# Fitting a nanobody to a grass stress-response protein

A threonine, flanked by alanines and phenylalanines on a helix, sits at the heart of this site. The target is a stress-response A/B barrel domain-containing protein from the grass family, Poaceae, and the binder is a nanobody with three binding loops, CDR1 to CDR3. All structures and binding outcomes here are computer predictions, not measurements.

Target sequence: MAPRSIALALRSSLQSHSECGMGEVKHLCLVKFKEGVVVEDVLKGMADLAAQMDMVKSFEWGQDVLNQEMLTQGFTHVFSLTFASADDLTAYVSHEKHAAFAATFMAALEKVVVIDFPVAIAKPPPQA

Starting nanobody: QLQLVETGGGLVKPGGSLRLSCVVSGFDVNDYLMAWVRQAPGKELEWVSSISSRFGAIYYEDSVKGRFTISTDNAKNTLYLQMSSLKPEDTAVYYCARDIYDLRRGAPVADHWGQGTQVTVSS

Computed backbone of the complex, before any changes:
């Protein structure tokens, strides 16, 4: 009969598994639209995409209000999407609906900066 | 089944006009960046025009700007290219294409296109 120590070694080896995934991740886009683009339609398209995709926890956007070009570097709008994990972000960017939307979105931009980052909270938001 | 079918090509004299049509099935043209590309004999593919119906955004190659008009009819799921003031240099096979964003290239790339329609501009 095989020694029971082999079975224990197998359990130990099988219990050795990957680390837990990272926490919440934000996908941040700073953009300037090309002349002639109907920006309202782009904003609606992004909101519609986010609503169709369960891995998107929240979607926010805004337009710059200060109009200080030295500080903004010419960017005018910000889009922020939140994901529960880096795996969810990967699922989002790899999704067929994202590929279709991103082609139209990127074609509408004069310039863009994209930053993906894990969320670190120093001051939690007020509870609702 | 995804399908794009181009029609409307033909022989036309310089200065003439043609309207190309691309009937699409299997997807909604409003959801994609749609494009016309062309290939002249012995030449590489050349991008002509793109449209995002969702965003109301239209783009043209410099050499066709002011002469060509891209449009869609979303009810008929059809893409059009109205060509006017045609020149011999416009002679090519014209393809209707659907673009998606390719993360590796950082750019839109065509993932589907039709068989093309021949446009010949000749005296």
């Amino acid at each position: 009969m095989a020694p029971r120590s082999i079975a224990l070694a197998l359990r130990s080896s099988l219990q050795s598994h990957s680390e837990c995934g990272m926490g919440e991740v934000k996908h941040l886009c700073l953009v300037k639209f090309k002349e002639g683009v109907v920006v309202e339609d782009v904003l609606k398209g992004m909101a519609d995409l986010a609503a169709q995709m369960d891995m998107v926890k929240s979607f926010e956007w805004g337009q710059d209000v200060l109009n200080q070009e030295m500080l903004t570097q010419g960017f005018t709008h910000v889009f922020s999407l939140t994901f529960a994990s880096a795996d969810d972000l990967t699922a989002y960017v790899s999704h067929e609906k994202h590929a279709a939307f991103a082609a139209t979105f990127m074609a509408a931009l004069e310039k863009v900066v994209v930053i993906d980052f894990p969320v670190a909270i120093a001051k939690p938001p007020p509870q609702a | 089944q995804l399908q794009l079918v181009e029609t409307g090509g033909g022989l036309v004299k310089p200065g003439g006009s043609l309207r190309l049509s691309c009937v699409v099935s299997g997807f909604d043209v409003n959801d994609y960046l749609m494009a016309w590309v062309r290939q002249a004999p012995g030449k590489e593919l050349e991008w002509v025009s793109s449209i995002s119906s969702r965003f109301g955004a239209i783009y043209y190659e410099d050499s066709v700007k002011g002469r060509f008009t891209i449009s869609t009819d979303n009810a008929k799921n059809t893409l059009y290219l109205q060509m006017s003031s045609l020149k011999p240099e416009d002679t090519a096979v014209y393809y209707c294409a659907r673009d998606i964003y390719d993360l590796r290239r950082g750019a839109p790339v065509a993932d589907h296109w039709g068989q093309g329609t021949q446009v010949t501009v000749s005296s």

Numbering runs sequentially along each chain, without an antibody scheme, and residues belong to the binder unless marked as the target's. That threonine, target T104, starts out against the binder's L33, S52 and F55. Nearby, R54 forms a salt bridge with target D48.

## The loops around the target's helices

Q: V29 in CDR1 makes no lasting target contact, while L103 in CDR3 rests against target V93. What does V29->L/L103->Y do?

A: The modelled interaction gets stronger, and both mutations are carried forward. Y103 still meets target V93, L29 has no steady partner, and P108 loses its contact with target A103. The contacts do not explain the gain or show which mutation provides it.

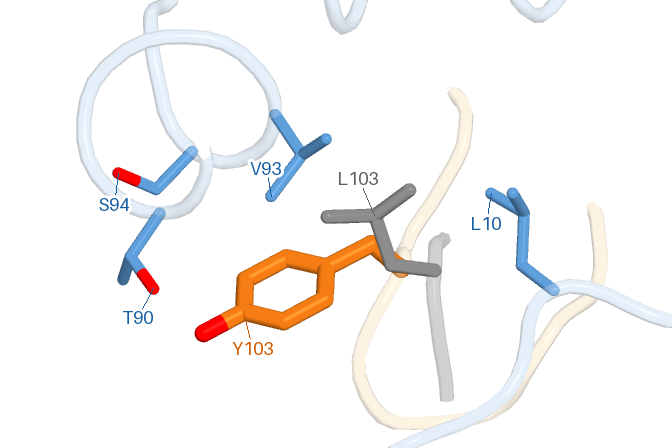
L103->Y near target V93, with the old binder laid onto the new pose, the old side chain gray, the new one orange and target residues blue. Only one of the repeated predictions is pictured each time, with dashes for its possible hydrogen bonds; some don't hold up in repeat predictions, and the text doesn't count them.

Q: S52 in CDR2 lies against target T104. How does S52->D compare with the best design so far?

A: It is predicted to be damaging. D52 hydrogen-bonds to target T104, but the pose shifts. Despite added contacts elsewhere, L33, F55 and Y59 lose their packing against target A107, V42 and K34, respectively. This spot may have little room for a larger, charged group.

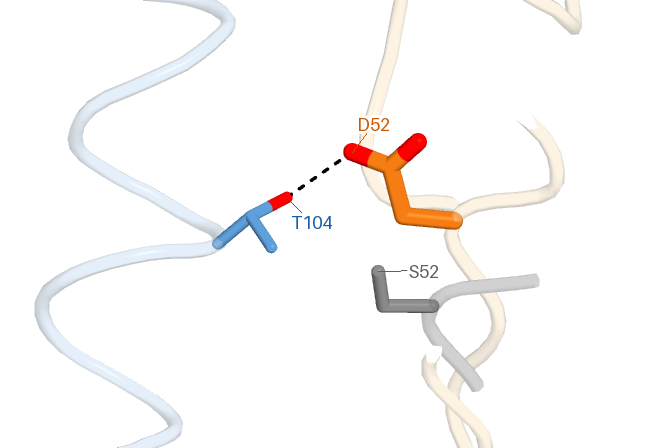
S52->D beside target T104.

Q: S52 touches target T104, and F55 nestles among target D41, V42, F101 and T104. What follows from S52->I/F55->H?

A: The predicted effect is negative. I52 keeps the threonine contact, but H55 reaches only target D41 and V42. The smaller, more polar ring probably fills the site less well, though isoleucine may share the blame.

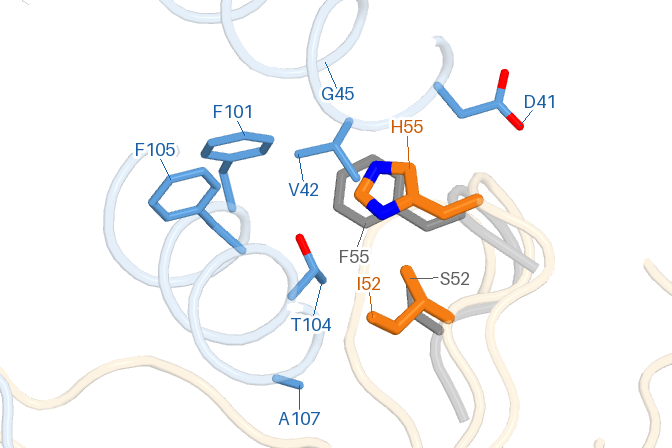
S52->I/F55->H with target D41, V42, F101 and T104.

## CDR3 and its surroundings

Q: I100 leans on target A99. What happens when I100->V removes a carbon?

A: The mutation is predicted to be tolerated, with no real gain, so I100 stays. Valine still meets target A99, which suggests that a shorter hydrophobic branch is enough.

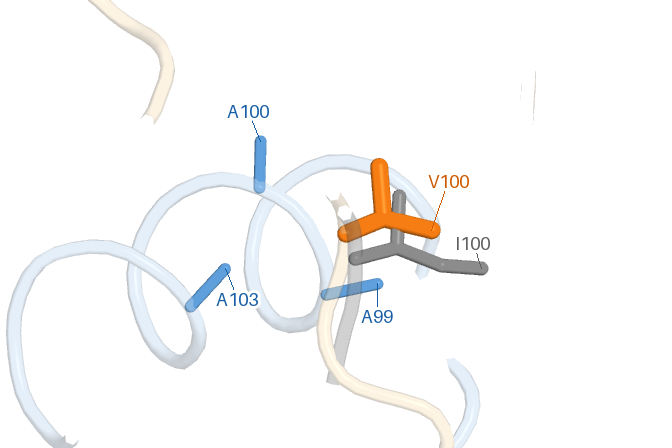
I100->V near target A99, A100 and A103.

Q: With I100 on target A99 and Y103 on target V93, how does I100->T/Y103->L fare?

A: The modelled interaction gets weaker. Both contacts persist, but the pose moves and P108 returns to target A103. Threonine resembles valine in shape, so its hydroxyl may be unwelcome against alanine, although this mutant does not isolate it.

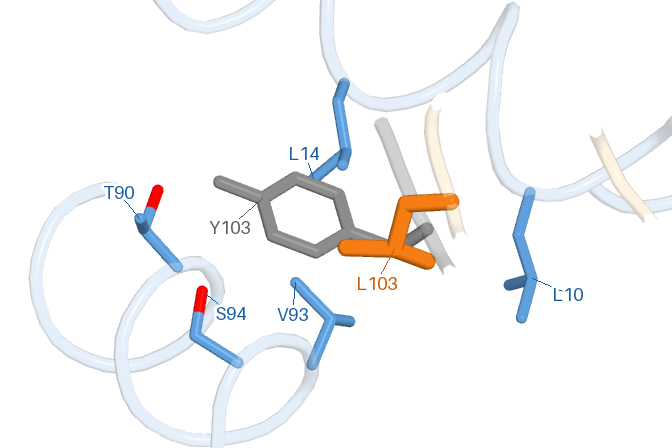
Y103->L near target T90, V93 and S94.

Q: S50 has no stable target partner. Y101 covers target A102, A103 and M106, and its backbone hydrogen-bonds to that of target A99. What comes of S50->I/Y101->Q?

A: The predicted effect is strongly negative, and the nanobody can no longer be placed reliably. Losing an aromatic ring from a hydrophobic patch is a plausible cause, but added bulk at position 50 could also matter.

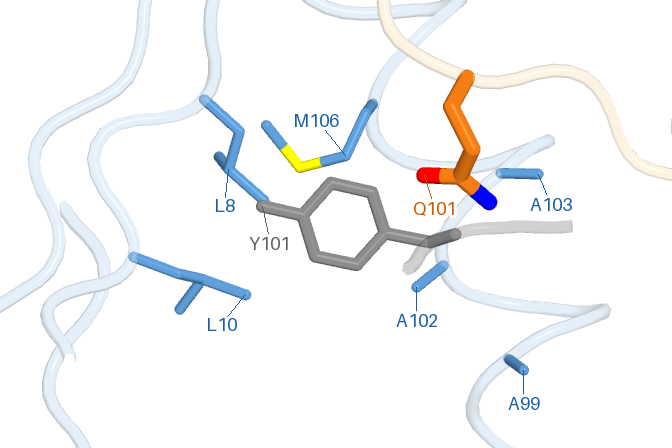
Y101->Q laid onto the earlier design's pose, near target A99, A102, A103 and M106.

Q: D99 only grazes target A103, and Y103 sits on target V93. What does D99->Y/Y103->I change?

A: Predicted binding stays about level, and neither mutation is kept. Each new residue keeps its predecessor's contact, while a shifted pose brings Y101 against target A99 and P108 against target A103. Position 103 seems not to require a ring.

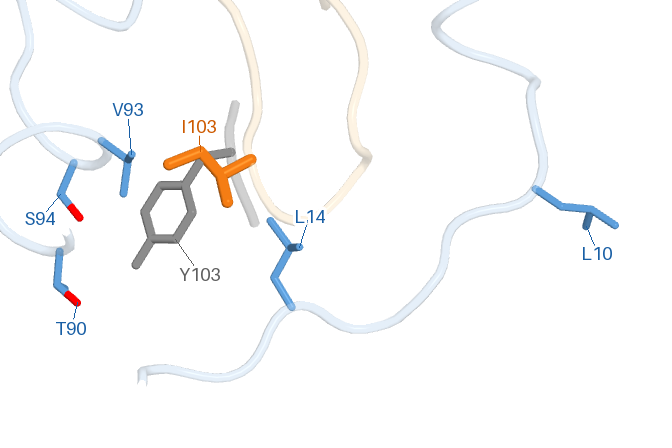
Y103->I near target T90, V93 and S94.

## CDR1 and CDR2 beside the alanines

Q: Y32 lies against target A100. What is the effect of Y32->E?

A: This mutation is predicted to be damaging. The pose shifts, and E32 merely brushes target A100 and T104. Trading a ring for a negative charge may be unfavorable with target E96 nearby.

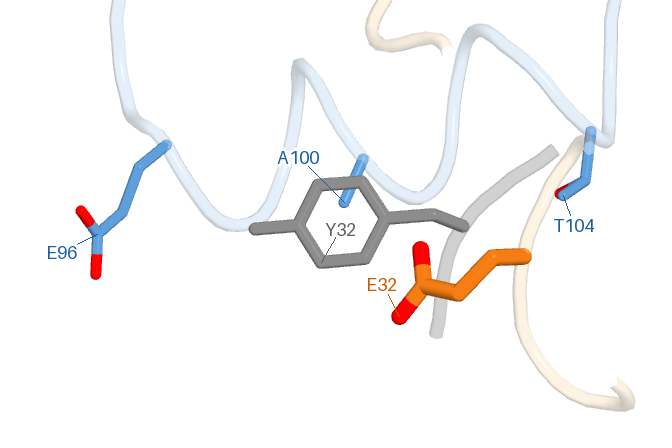
Y32->E with target E96, A100 and T104.

Q: A57 makes no consistent contact with the target. What does A57->V do?

A: The predicted effect is positive, making this the best design so far. V57 reaches target A107 and A108, and Y59 gains a hydrogen bond to target K34. Valine's methyl groups probably cover hydrophobic surface that alanine is too short to reach.

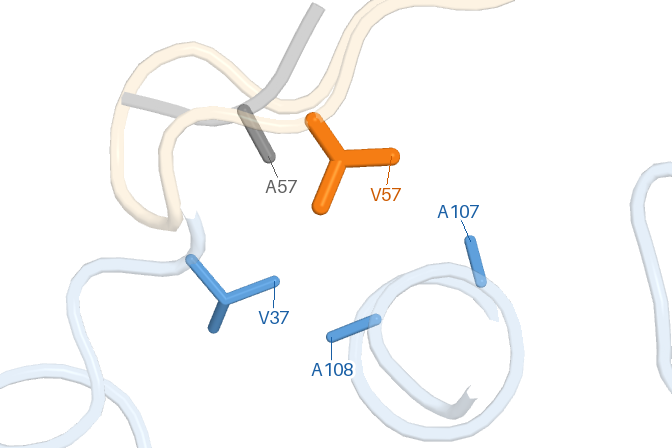
A57->V near target V37, A107 and A108.

## The helix face and its borders

Q: I100 still touches target A99, and Y103 target V93. How does I100->V/Y103->L compare?

A: It is predicted to be tolerated but is not adopted. Both contacts survive. This suggests that threonine is the trouble in I100->T/Y103->L, though that mutant also lacks V57.

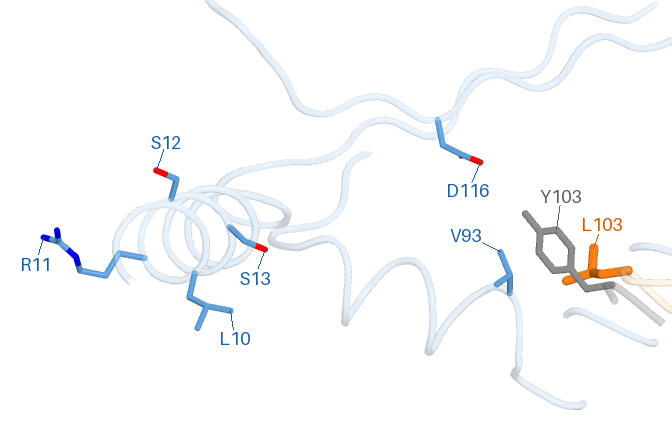
Y103->L near target L10, R11 and V93.

Q: L33 spans target A103, T104 and A107, while S52 adjoins target T104. What about L33->I/S52->G?

A: The modelled interaction weakens. I33 keeps the same partners, but G52 loses contact. In the shifted pose, R54 trades its salt bridge with target D48 for packing against target F101, and F55 loses a backbone hydrogen bond it has acquired with target V38. Glycine may loosen CDR2, or isoleucine's branching may displace it.

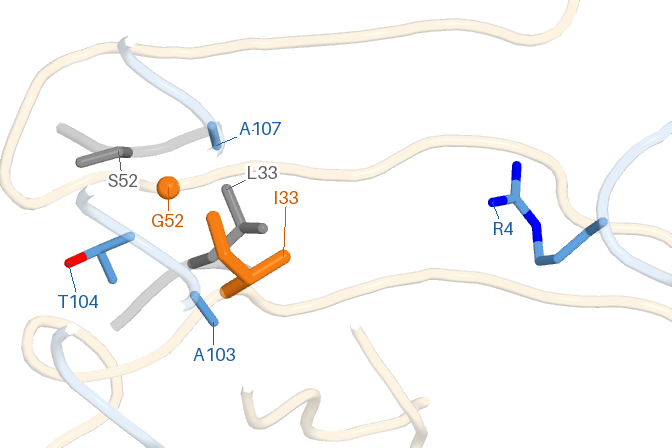
L33->I/S52->G with target A103, T104 and A107.

Q: A110 in CDR3 has no regular partner on the target. Does A110->P matter?

A: Its predicted effect is neutral, and alanine stays. Proline makes no steady contact either, and the loop apparently accommodates its rigidity.

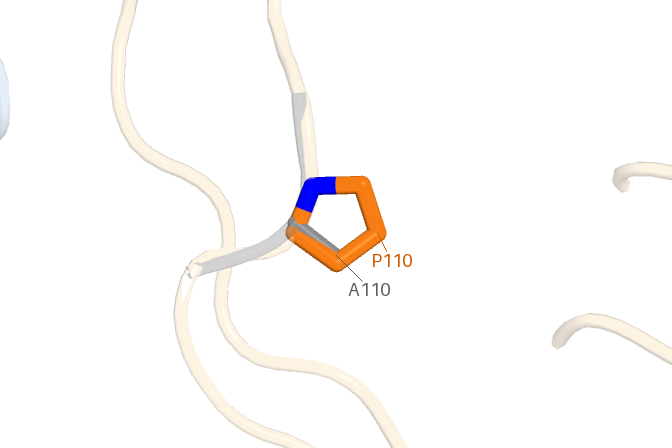
A110->P, with no target residue close enough to draw.

Q: L33 rests on target A103, T104 and A107, and I100 on target A99. How does L33->M/I100->L turn out?

A: The modelled interaction gets much weaker. Those contacts remain and L100 adds target A100, but the pose moves, placing target E96 in a salt bridge with R98 and near the like-charged D111. Altered side-chain shapes may force a poorer fit, even with hydrophobicity preserved.

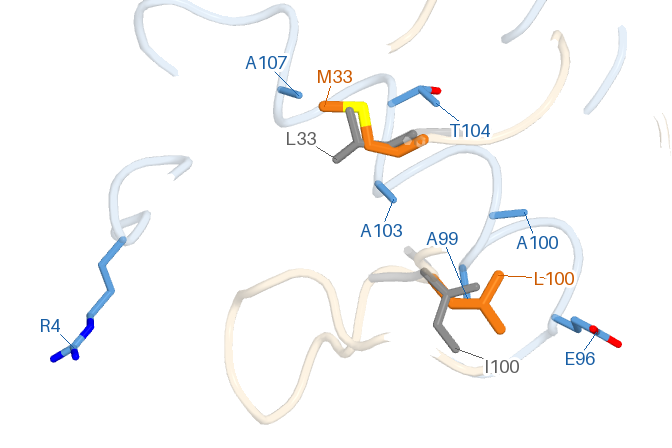
L33->M/I100->L with target E96, A99, A100, A103, T104 and A107.

Q: Neither S50 nor P108 now touches the target consistently. What does S50->E/P108->I bring?

A: Predicted binding is essentially unchanged, so the pair is left behind. E50 forms a salt bridge with target R4 and I108 meets target A103, but Y59 loses its hold on target K34 and its hydrogen bond to target A107. Gains and losses seem to cancel.

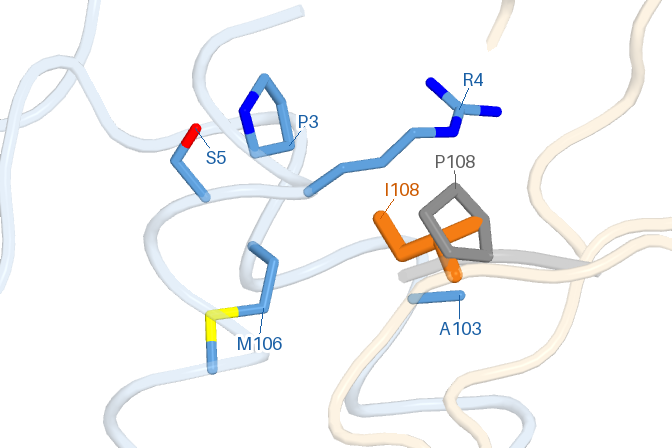
P108->I near target R4, A103 and M106.

Q: Y32 contacts target A100, and D99 skims target A103. What results from Y32->H/D99->M?

A: The pair is predicted to be tolerated and is not retained. H32 lightly touches target A100 and T104, and M99 stays at the fringe of target A103. Since E32 makes similarly faint contacts, its penalty may owe more to charge than to lost packing.

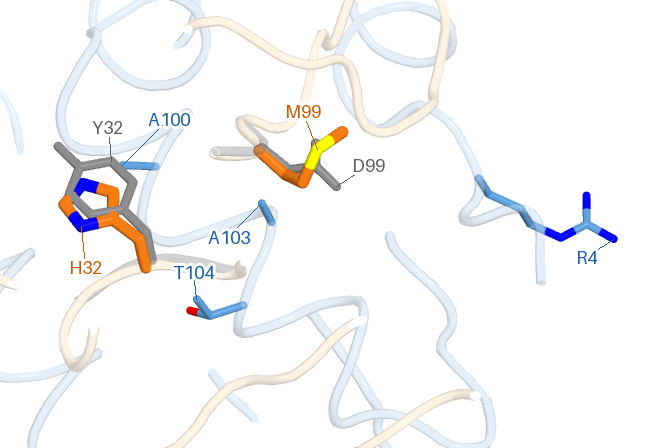
Y32->H/D99->M with target A100, A103 and T104.

Q: L33 covers target A103, T104 and A107. F55 fits against target D41, V42, F101 and T104, with a backbone bond to target V38. What does L33->F/F55->E do?

A: It is predicted to be severely damaging, leaving no trustworthy pose. A ring at 33 may crowd the helix, and glutamate at 55 would put a charge beside hydrophobic residues and the acidic target D41.

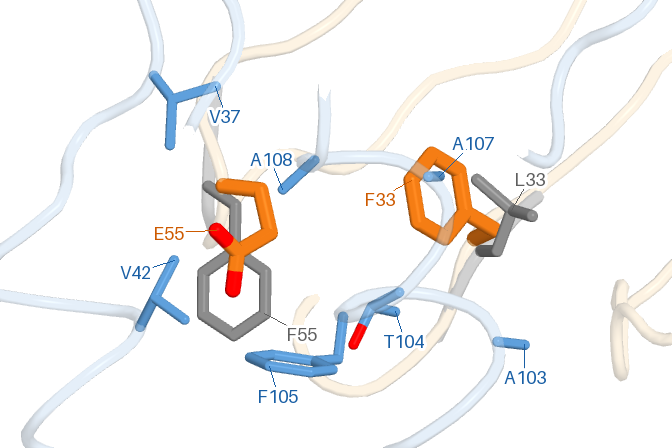
L33->F/F55->E laid onto the earlier design's pose, near target V42, A103, T104 and A107.

Q: Y59 lies against target K34 and A107, hydrogen-bonding to the former and to the latter's backbone. D99 hardly reaches target A103. How does Y59->D/D99->L fare?

A: The modelled interaction gets stronger, and both mutations are kept. D59 replaces tyrosine's contacts with a salt bridge to target K34, while L99 only grazes target A103. The charge pairing is a likely contributor, but the two mutations are not tested separately.

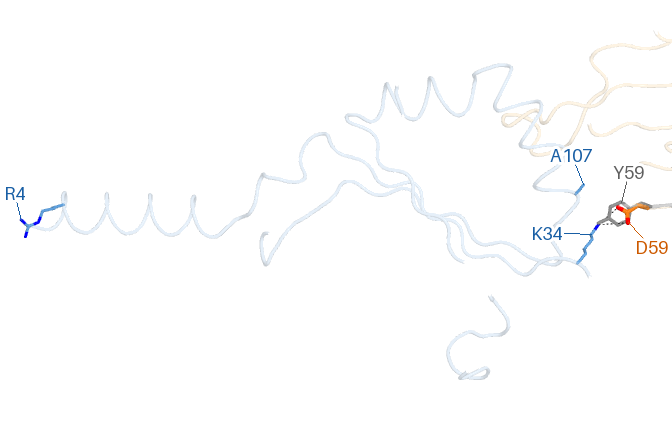
Y59->D with target R4, K34 and A107.

## The whole interface

The best design overall carries V29->L/A57->V/Y59->D/D99->L/L103->Y. Its interface is modelled with confidence, and its predicted interaction is far stronger than the starting design's.

Final nanobody: QLQLVETGGGLVKPGGSLRLSCVVSGFDLNDYLMAWVRQAPGKELEWVSSISSRFGVIDYEDSVKGRFTISTDNAKNTLYLQMSSLKPEDTAVYYCARLIYDYRRGAPVADHWGQGTQVTVSS

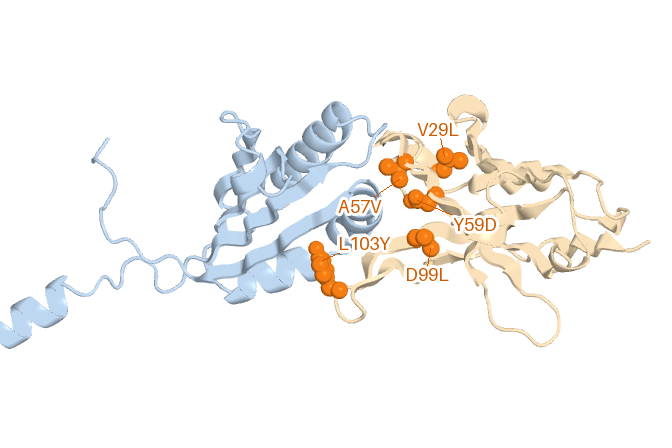
The final complex, with the target pale blue, the binder pale orange and side chains that differ from the start as orange spheres.

The predictions favor closely fitted hydrophobic side chains along the target's alanine-rich helix: leucine at 33, valine at 57, and isoleucine or valine at 100. They also favor rings at 32, 55 and 101, with F55 against target V42 and F101, and Y101 over target A102, A103 and M106. Serine at 52 suits target T104, while position 103 appears to accept several bulky side chains against target V93. Charges fit where they have partners, as R54 does with target D48 and D59 with target K34.

The predictions disfavor acidic residues at 32 and 52. On the less direct evidence of paired mutations, they also argue against replacing F55 or Y101 with more polar residues, reshaping L33 or S52, and putting threonine or leucine at 100. A new contact appears worthwhile only when it costs little elsewhere in the interface.